Binding an Acidic, Partly Nonpolar Site on 7,8-Dihydroneopterin Aldolase

Charged side chains are costly to remove from water, whereas nonpolar ones favor burial, and a binder covering both must reconcile the two. This site on bacterial 7,8-dihydroneopterin aldolase poses that problem, with glutamates lying among leucines, prolines and a valine on a short helix and neighboring loops.

The target sequence is: MDKILLNNMCFYGYHGVLPEETKLGQKFFIDMEIFLDLEAAGRTDDIAKSISYAEVFEIVKEVTQGEPYQLIEALAHGIAKRVLSTYNSIDSVLVRVKKPEAPVPGSYDYFGVEIVRRQNG

The starting design, a helical minibinder of 65 residues, is: SPERDELALFWLRREAAEYGYDGMTPEELKAELGRIPPEADPRLHLIAELLKEAEERRARRAAQQ

Structure prediction before any mutation:
Amino acid sequence: MDKILLNNMCFYGYHGVLPEETKLGQKFFIDMEIFLDLEAAGRTDDIAKSISYAEVFEIVKEVTQGEPYQLIEALAHGIAKRVLSTYNSIDSVLVRVKKPEAPVPGSYDYFGVEIVRRQNG
Amino acid sequence: SPERDELALFWLRREAAEYGYDGMTPEELKAELGRIPPEADPRLHLIAELLKEAEERRARRAAQQ
């Protein structure tokens, strides 16, 4: 199935289980893949038959910068549900939340979650 | 919890290190904060406050053992 890509969107948020995280905040990076049929949009060059990634970016920003969640799973779910509820034409979305500054000692690029949500779920 | 206090201290010290204050004692950080108005760097002042609070929690727990 065709997809629209929104990769490595950076937003400052207050998500986390530690009180210090919810007070101080940190950067979160969001990847999204939007699965929908893009054939009609591509065949006709008609913007009305696709989805504006600029509008989706603003939705992801609003959710990520909004109410803090304890779990990045919940953040990812909230993003997915908001995008799915806004655009009936979407079949499914993949959301990856990356937390490079997780409160875990060690050396790594990031920890994160990746979820898939379908329209109707 | 003692585990959460240790994670909080680790996380806050790493945040302070990103500002270039790694290896700094609480006293050294307090002196540096005296040279920086809170409105000029509110995040750094918050890091220092949270570090002090977390270190005090750990110290109180150790004194009860």
């Amino acid at each position: 199935m065709d997809k629209i890509l929104l990769n490595n969107m950076c937003f400052y948020g207050y998500h986390g289980v530690l009180p210090e995280e919810t007070k101080l905040g940190q950067k979160f990076f969001i990847d999204m893949e939007i699965f929908l049929d893009l054939e009609a949009a591509g065949r006709t060059d008609d913007i009305a038959k696709s989805i504006s990634y600029a509008e989706v970016f603003e939705i992801v920003k609003e959710v990520t910068q909004g109410e803090p969640y304890q779990l990045i799973e919940a953040l990812a779910h909230g993003i997915a549900k908001r995008v799915l509820s806004t655009y009936n034409s979407i079949d499914s979305v993949l959301v990856r939340v990356k937390k490079p500054e997780a409160p875990v000692p060690g050396s790594y690029d990031y920890f994160g979650v990746e979820i898939v949500r379908r329209q109707n779920g | 919890s003692p585990e959460r206090d240790e994670l909080a201290l680790f996380w806050l010290r790493r945040e302070a290190a990103e500002y270039g204050y790694d290896g700094m004692t609480p006293e050294e950080l307090k002196a540096e904060l005296g040279r920086i108005p809170p409105e000029a760097d509110p995040r750094l002042h918050l890091i220092a406050e949270l570090l002090k609070e977390a270190e005090e929690r750990r110290a109180r727990r150790a004194a009860q053992q």

All structures and outcomes here are computed, so each verdict reflects a prediction and not a measured affinity. Each round mutates the best design so far, called the incumbent. Target residues are always identified as such, and all others belong to the binder, which initially faces the site with helices 1 and 3.

In round 1, L7Y+L50W appears to impair predicted binding severely. In the incumbent, L7 on helix 1 grazes target L18, P103 and P105, while L50 on helix 3 rests against target E20 and K23. Larger rings may crowd these surfaces, but the variant cannot be placed reliably, and it is discarded.

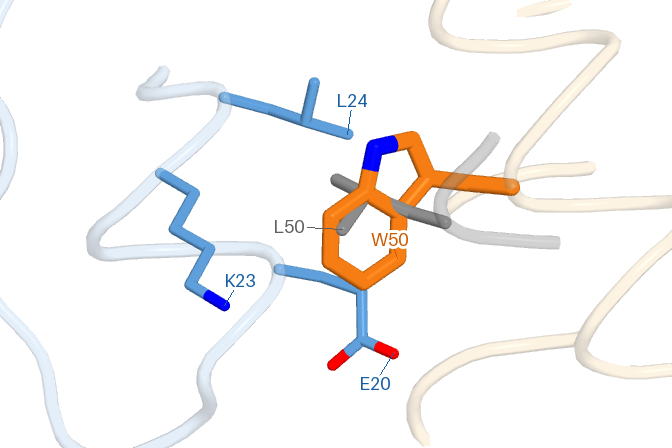
L50W is shown with target E20, K23 and L24, the old side chain in gray, the new in orange and the target residues in blue. Dashes in these pictures mark polar contacts in a single prediction; the discussion ignores those that don't recur across predictions.

In round 2, the W11Y+A48Y variant's predicted affinity probably stays level with the incumbent, which is retained. W11 on helix 1 lies against target E20, E21, L24, Q26 and P103 and hydrogen-bonds to the backbone of target E101. Tyrosine keeps most of that packing and bonds instead to the backbone of target G25, suggesting that another polar aromatic can serve here. Neither residue at position 48 makes lasting contact.

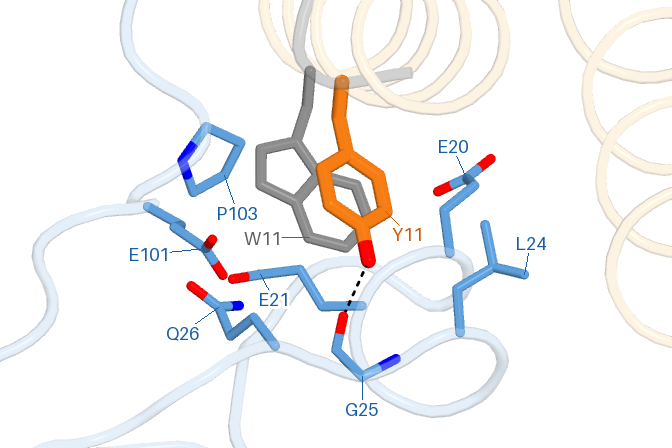
W11Y is shown with target E20, E21, L24, G25, Q26, E101 and P103.

With A8T+F10M+L46Q, in round 3, the binder is expected to underperform the incumbent. T8 still meets target E20, M10 still covers target P103, V104 and P105, and Q46 keeps contact with target L24 while adding a hydrogen bond to the backbone of target K23. The contacts do not explain the decline, although flexible methionine may suit that proline-rich loop less than a flat ring does.

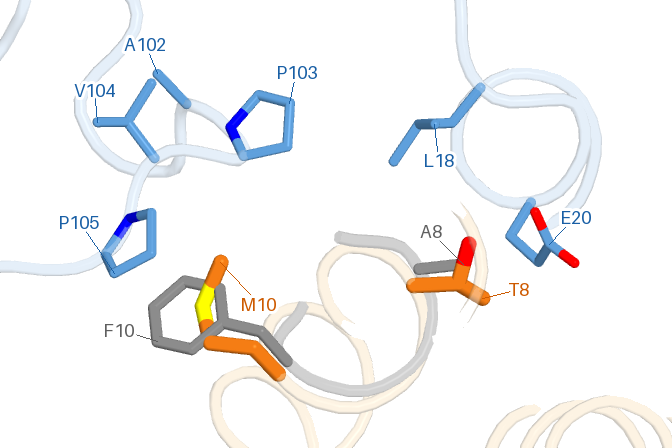
F10M and A8T are shown with target L18, E20 and A102 through P105.

The main point about F10S+L12E+L50P, in round 4, is that it greatly weakens the modelled interaction, leaving no dependable pose. Each mutation is suspect. Serine removes the ring covering target P103 through P105, glutamate puts a like charge where L12 meets target E20, and proline may distort helix 3.

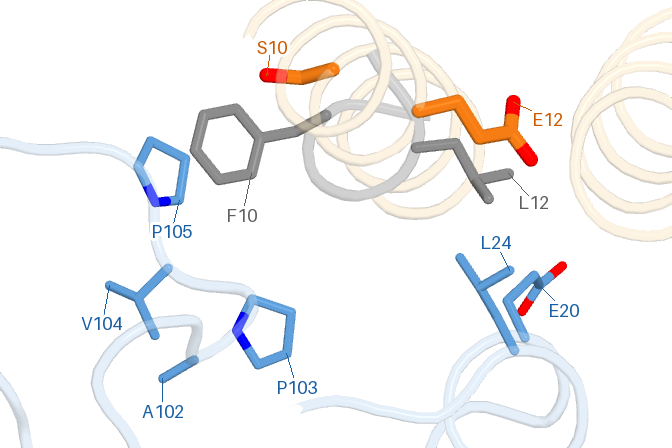
F10S and L12E are laid onto the incumbent's pose beside target E20, L24 and A102 through P105.

In round 5, it would seem that L7V+L50I leaves predicted affinity far lower. No credible complex emerges, although both positions remain nonpolar. Valine and isoleucine branch near the backbone and favor helices less than leucine does, so shape may matter at one or both positions.

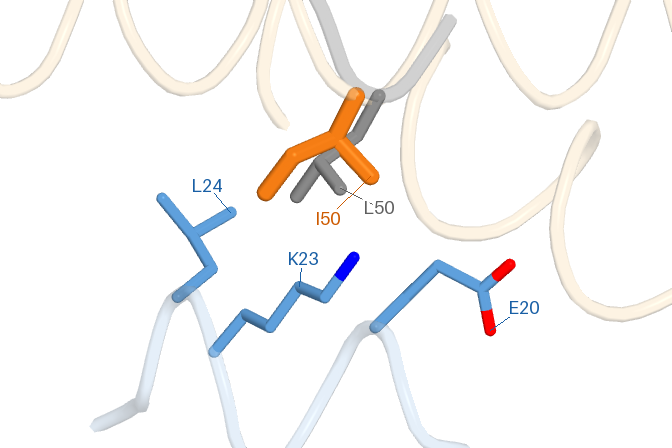
L50I is shown with target E20, K23 and L24.

In round 6, L7Y+R14N+L50N appears to damage predicted binding badly, and the binder's placement becomes uncertain. R14 on helix 1 hydrogen-bonds to the backbone of target E101 and A102, which asparagine is probably too short to reach. The simultaneous replacement of both leucines prevents assigning the loss to that change.

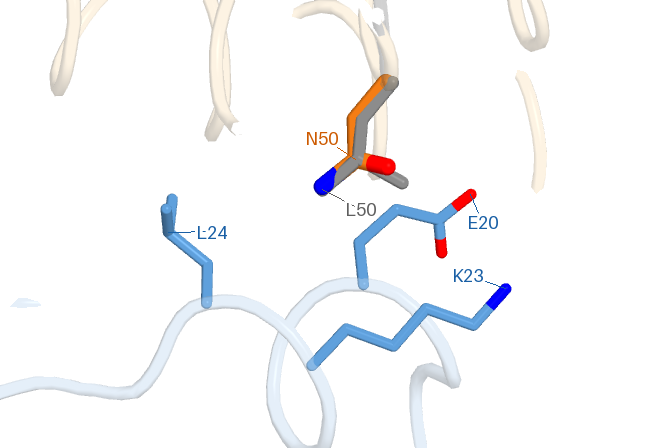
L50N is laid onto the incumbent's pose beside target E20, K23 and L24.

In round 7, the W11K+L12K+L46M variant's computed affinity probably sinks far below the incumbent's, with no reliable pose to inspect. Lysines might seem to complement target E20 and E21, but they cannot reproduce tryptophan's broad face or leucine's compact packing. The effect of methionine at position 46, previously against target L24, cannot be separated from theirs.

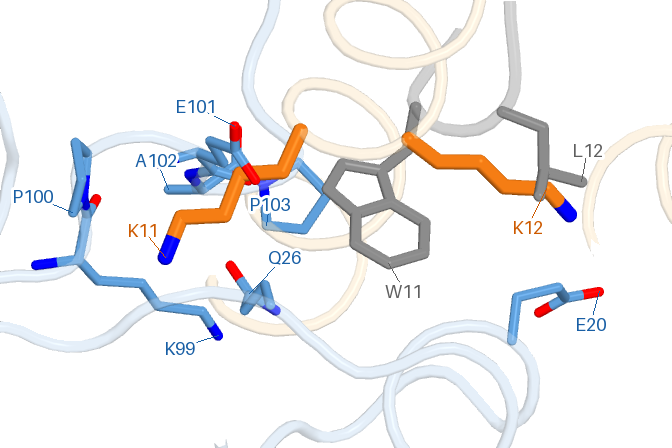
W11K and L12K are laid onto the incumbent's pose beside target E20, Q26 and K99 through P103.

With E15R+D41N+L46R, in round 8, the binder is predicted to outbind the incumbent. E15 on helix 1 touches target L24 but holds its negative charge near target E101, whereas R15 lies against both. R46 preserves the contact with target L24, and loop residue 41 stays clear of the interface. Relief of repulsion is a plausible cause, though it is not isolated. L50 also gains target L24, while F10 loses target P103 and R14 releases target E101. All three mutations are carried forward.

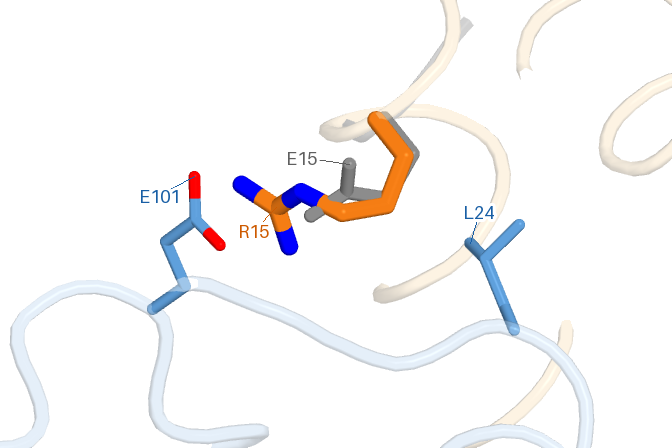
E15R is shown with target L24 and E101.

What matters about R14K+E18Y+L50F, in round 9, is that it sharply weakens the predicted interaction. In this incumbent R14 only brushes target G106, E18 sits near target E101, and L50 lies against target K23 and L24. Phenylalanine may fit that helical surface poorly, but without a trustworthy pose the cause remains open.

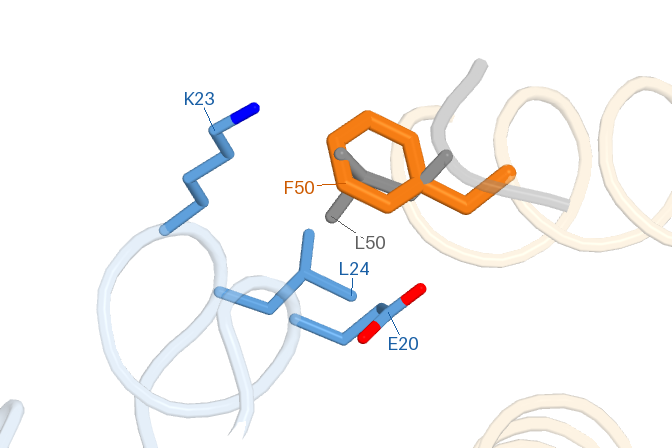
L50F is shown with target E20, K23 and L24.

In round 10, L7F+E18K+L50Q would seem to leave modelled affinity much lower, again without a settled pose. Lysine should remove the repulsion between position 18 and target E101. Any such benefit is presumably outweighed by added bulk at position 7, a polar amide against target L24, or both.

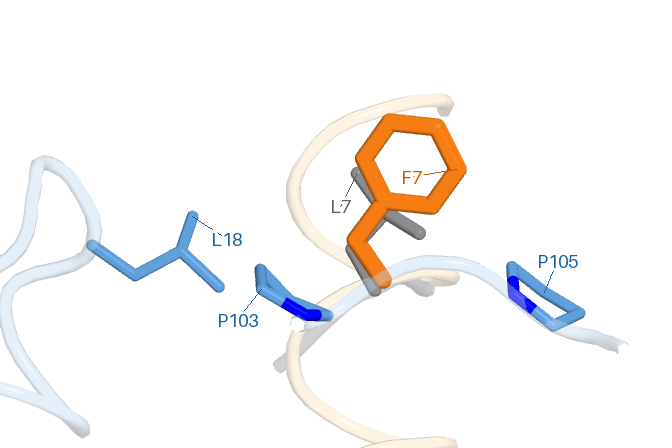
L7F is shown with target L18, P103 and P105.

In round 11, R4V+R43V appears to have little effect on predicted binding and is not adopted. R4 on helix 1 leans on target L18, while R43 on helix 3 hydrogen-bonds to target Y12 and the backbone of target G25. The valines scarcely reach the target, but R14 regains backbone bonds to target E101 and A102. Either these arginines contribute little or that recovery offsets their loss.

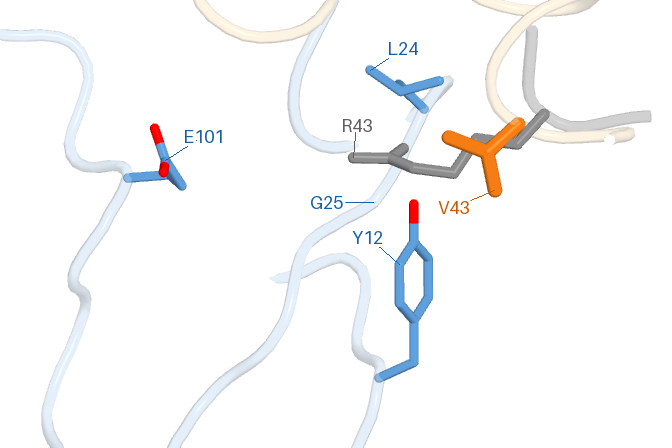
R43V is shown with target Y12, L24, G25 and E101.

In round 12, the A8H+W11H variant's predicted affinity probably falls far below the incumbent's, and its position on the target is unresolved. Histidine may be too large where A8 approaches target E20, or too small to replace W11 between the target's helix and loop.

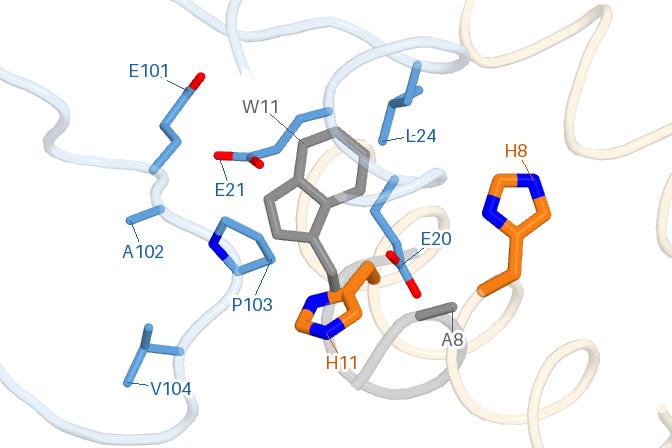
W11H and A8H are shown with target E20, E21, L24 and E101 through V104.

With E18H+P26A, in round 13, the binder is expected to outbind the incumbent. H18 on helix 1 touches and hydrogen-bonds to target E101, turning a like-charge neighbor into a partner. R14 also re-engages target E101 and R4 reaches target P19, although R43 loses target L24 and G25. Position 26 has no persistent contact, but alanine could affect the folding of helix 2, so the credit may be shared. Both mutations are kept.

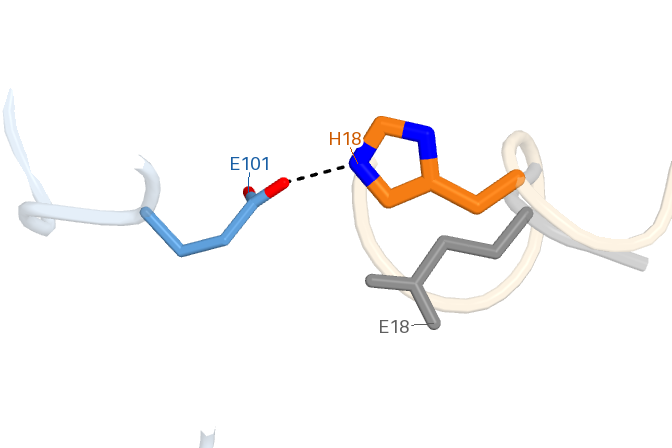
E18H is shown with target E101.

The point to note about R4H+M24G+A48Y, in round 14, is that it leaves the predicted interaction essentially alone, so the incumbent stands. Histidine covers target L18 and P19 as arginine does, suggesting that this contact does not need arginine's charge. Positions 24 and 48 remain outside the interface.

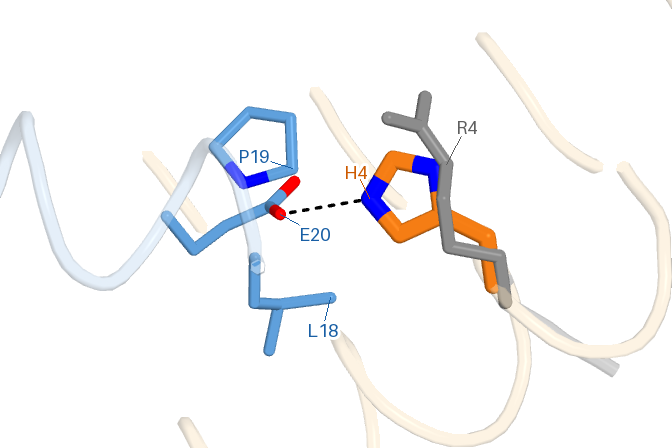
R4H is shown with target L18, P19 and E20.

In round 15, it would seem that A8K+L12F+R14M leaves computed affinity far lower, with no convincing complex. R14 now forms a salt bridge with target E101 and hydrogen-bonds to target Y108 and the target's loop backbone, none of which methionine can replicate. The larger residues at positions 8 and 12 may also crowd target E20.

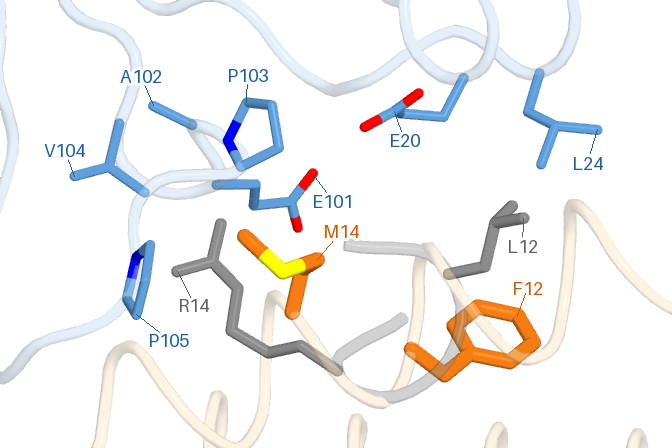
R14M and L12F are shown with target E20, L24 and E101 through P105.

In round 16, R4K+R43P+R46Y appears to impair predicted binding. K4 keeps target L18 but loses target P19, P43 gives up the hydrogen bond to target Y12, and L7 slips from target P103. Y46 reaches target K23 as well as L24, apparently without compensating. Since valine at position 43 is tolerated in round 11, the lost bond alone is a doubtful explanation.

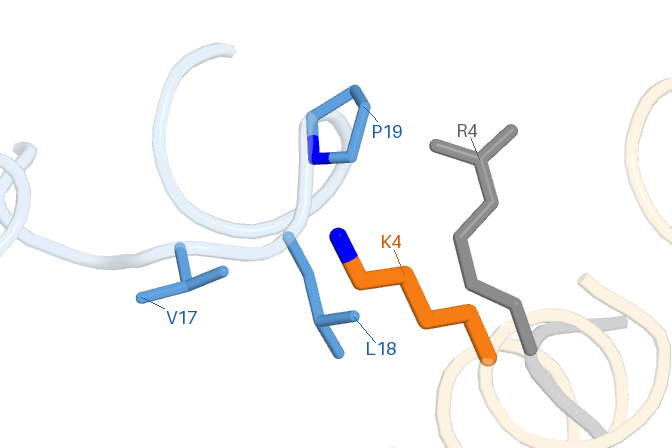
R4K is shown with target V17, L18 and P19.

In round 17, the W11Y+R15T variant's modelled affinity probably drops far below the incumbent's. R15 here hydrogen-bonds to target Y12 and the backbone of target G25 and lies along target L24, Q26 and E101, whereas threonine retains only target L24. Y11 trades the backbone bond to target E101 for a bond to target Q26, and R14 loses its salt bridge and its bond to target Y108. The tolerance of W11Y in round 2 points toward R15T, although the surrounding sequence has since changed.

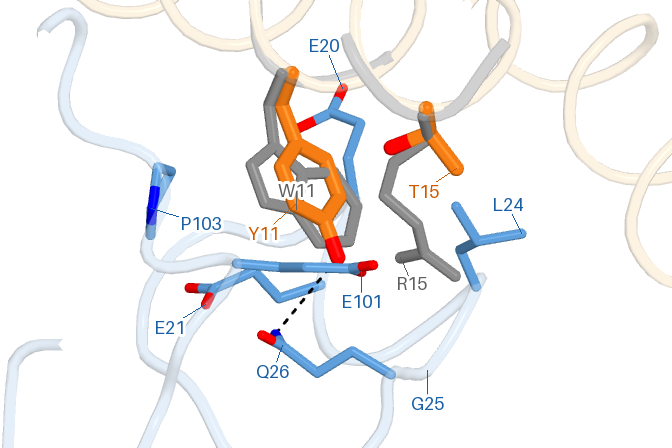
W11Y and R15T are shown with target E20, E21, L24, G25, Q26, E101 and P103.

With P2N+E27D+G34A, in round 18, the binder is predicted to outbind the incumbent, and all three mutations are kept. None of these positions touches the target steadily before or after, so contacts do not explain the gain. Replacing glycine with alanine may stabilize helix 2.

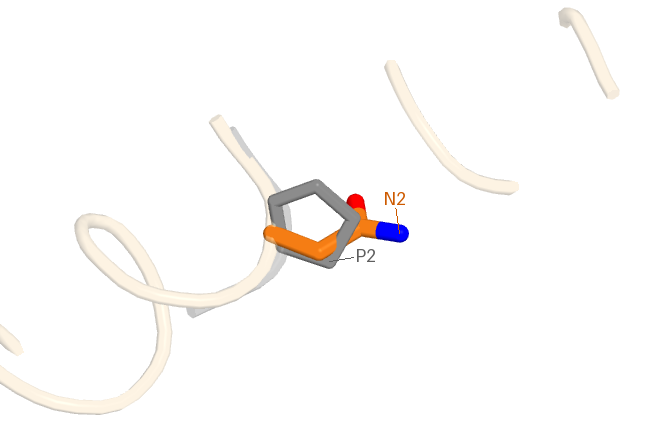
P2N is shown, with no target residue near enough to draw.

The best design overall is the round 18 variant, carrying P2N+E15R+E18H+P26A+E27D+G34A+D41N+L46R. It is predicted to bind far better than the starting design, through a confidently modelled interface.

Its sequence is: SNERDELALFWLRRRAAHYGYDGMTADELKAELARIPPEANPRLHRIAELLKEAEERRARRAAQQ

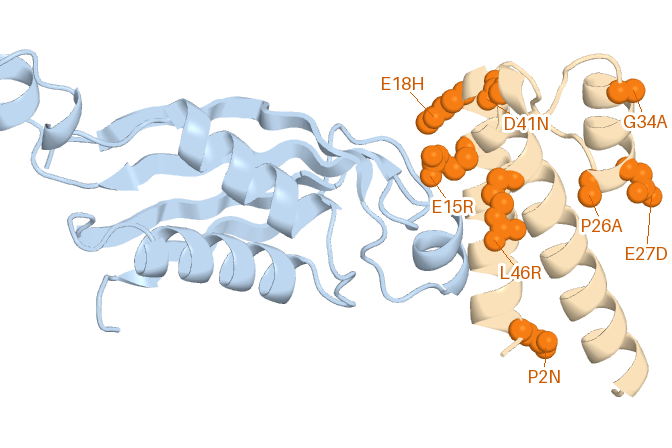
The final complex is shown with the target in pale blue, the binder in pale orange and the side chains that differ from the start as orange spheres.

The predictions favor a large aromatic at position 11 bridging the target's helix and loop, with F10 over target V104 and P105, and small A8 and aliphatic L12 against target E20. Around target E101 they favor cationic or hydrogen-bonding side chains, represented by R14, R15 and H18. On helix 3, R46, I47 and L50 surround target L24, and R57 pairs with target E20, although I47 and R57 are untested. Positions 4 and 43 seem more permissive.

The predictions disfavor acidic residues near target E101, a short side chain at position 15, bulk at position 8, lysine or histidine at position 11, and new prolines in helix 3. They also favor keeping L7 and L50, since every variant replacing either fares far worse. Because every mutation is tested alongside others, each preference remains an inference about its position.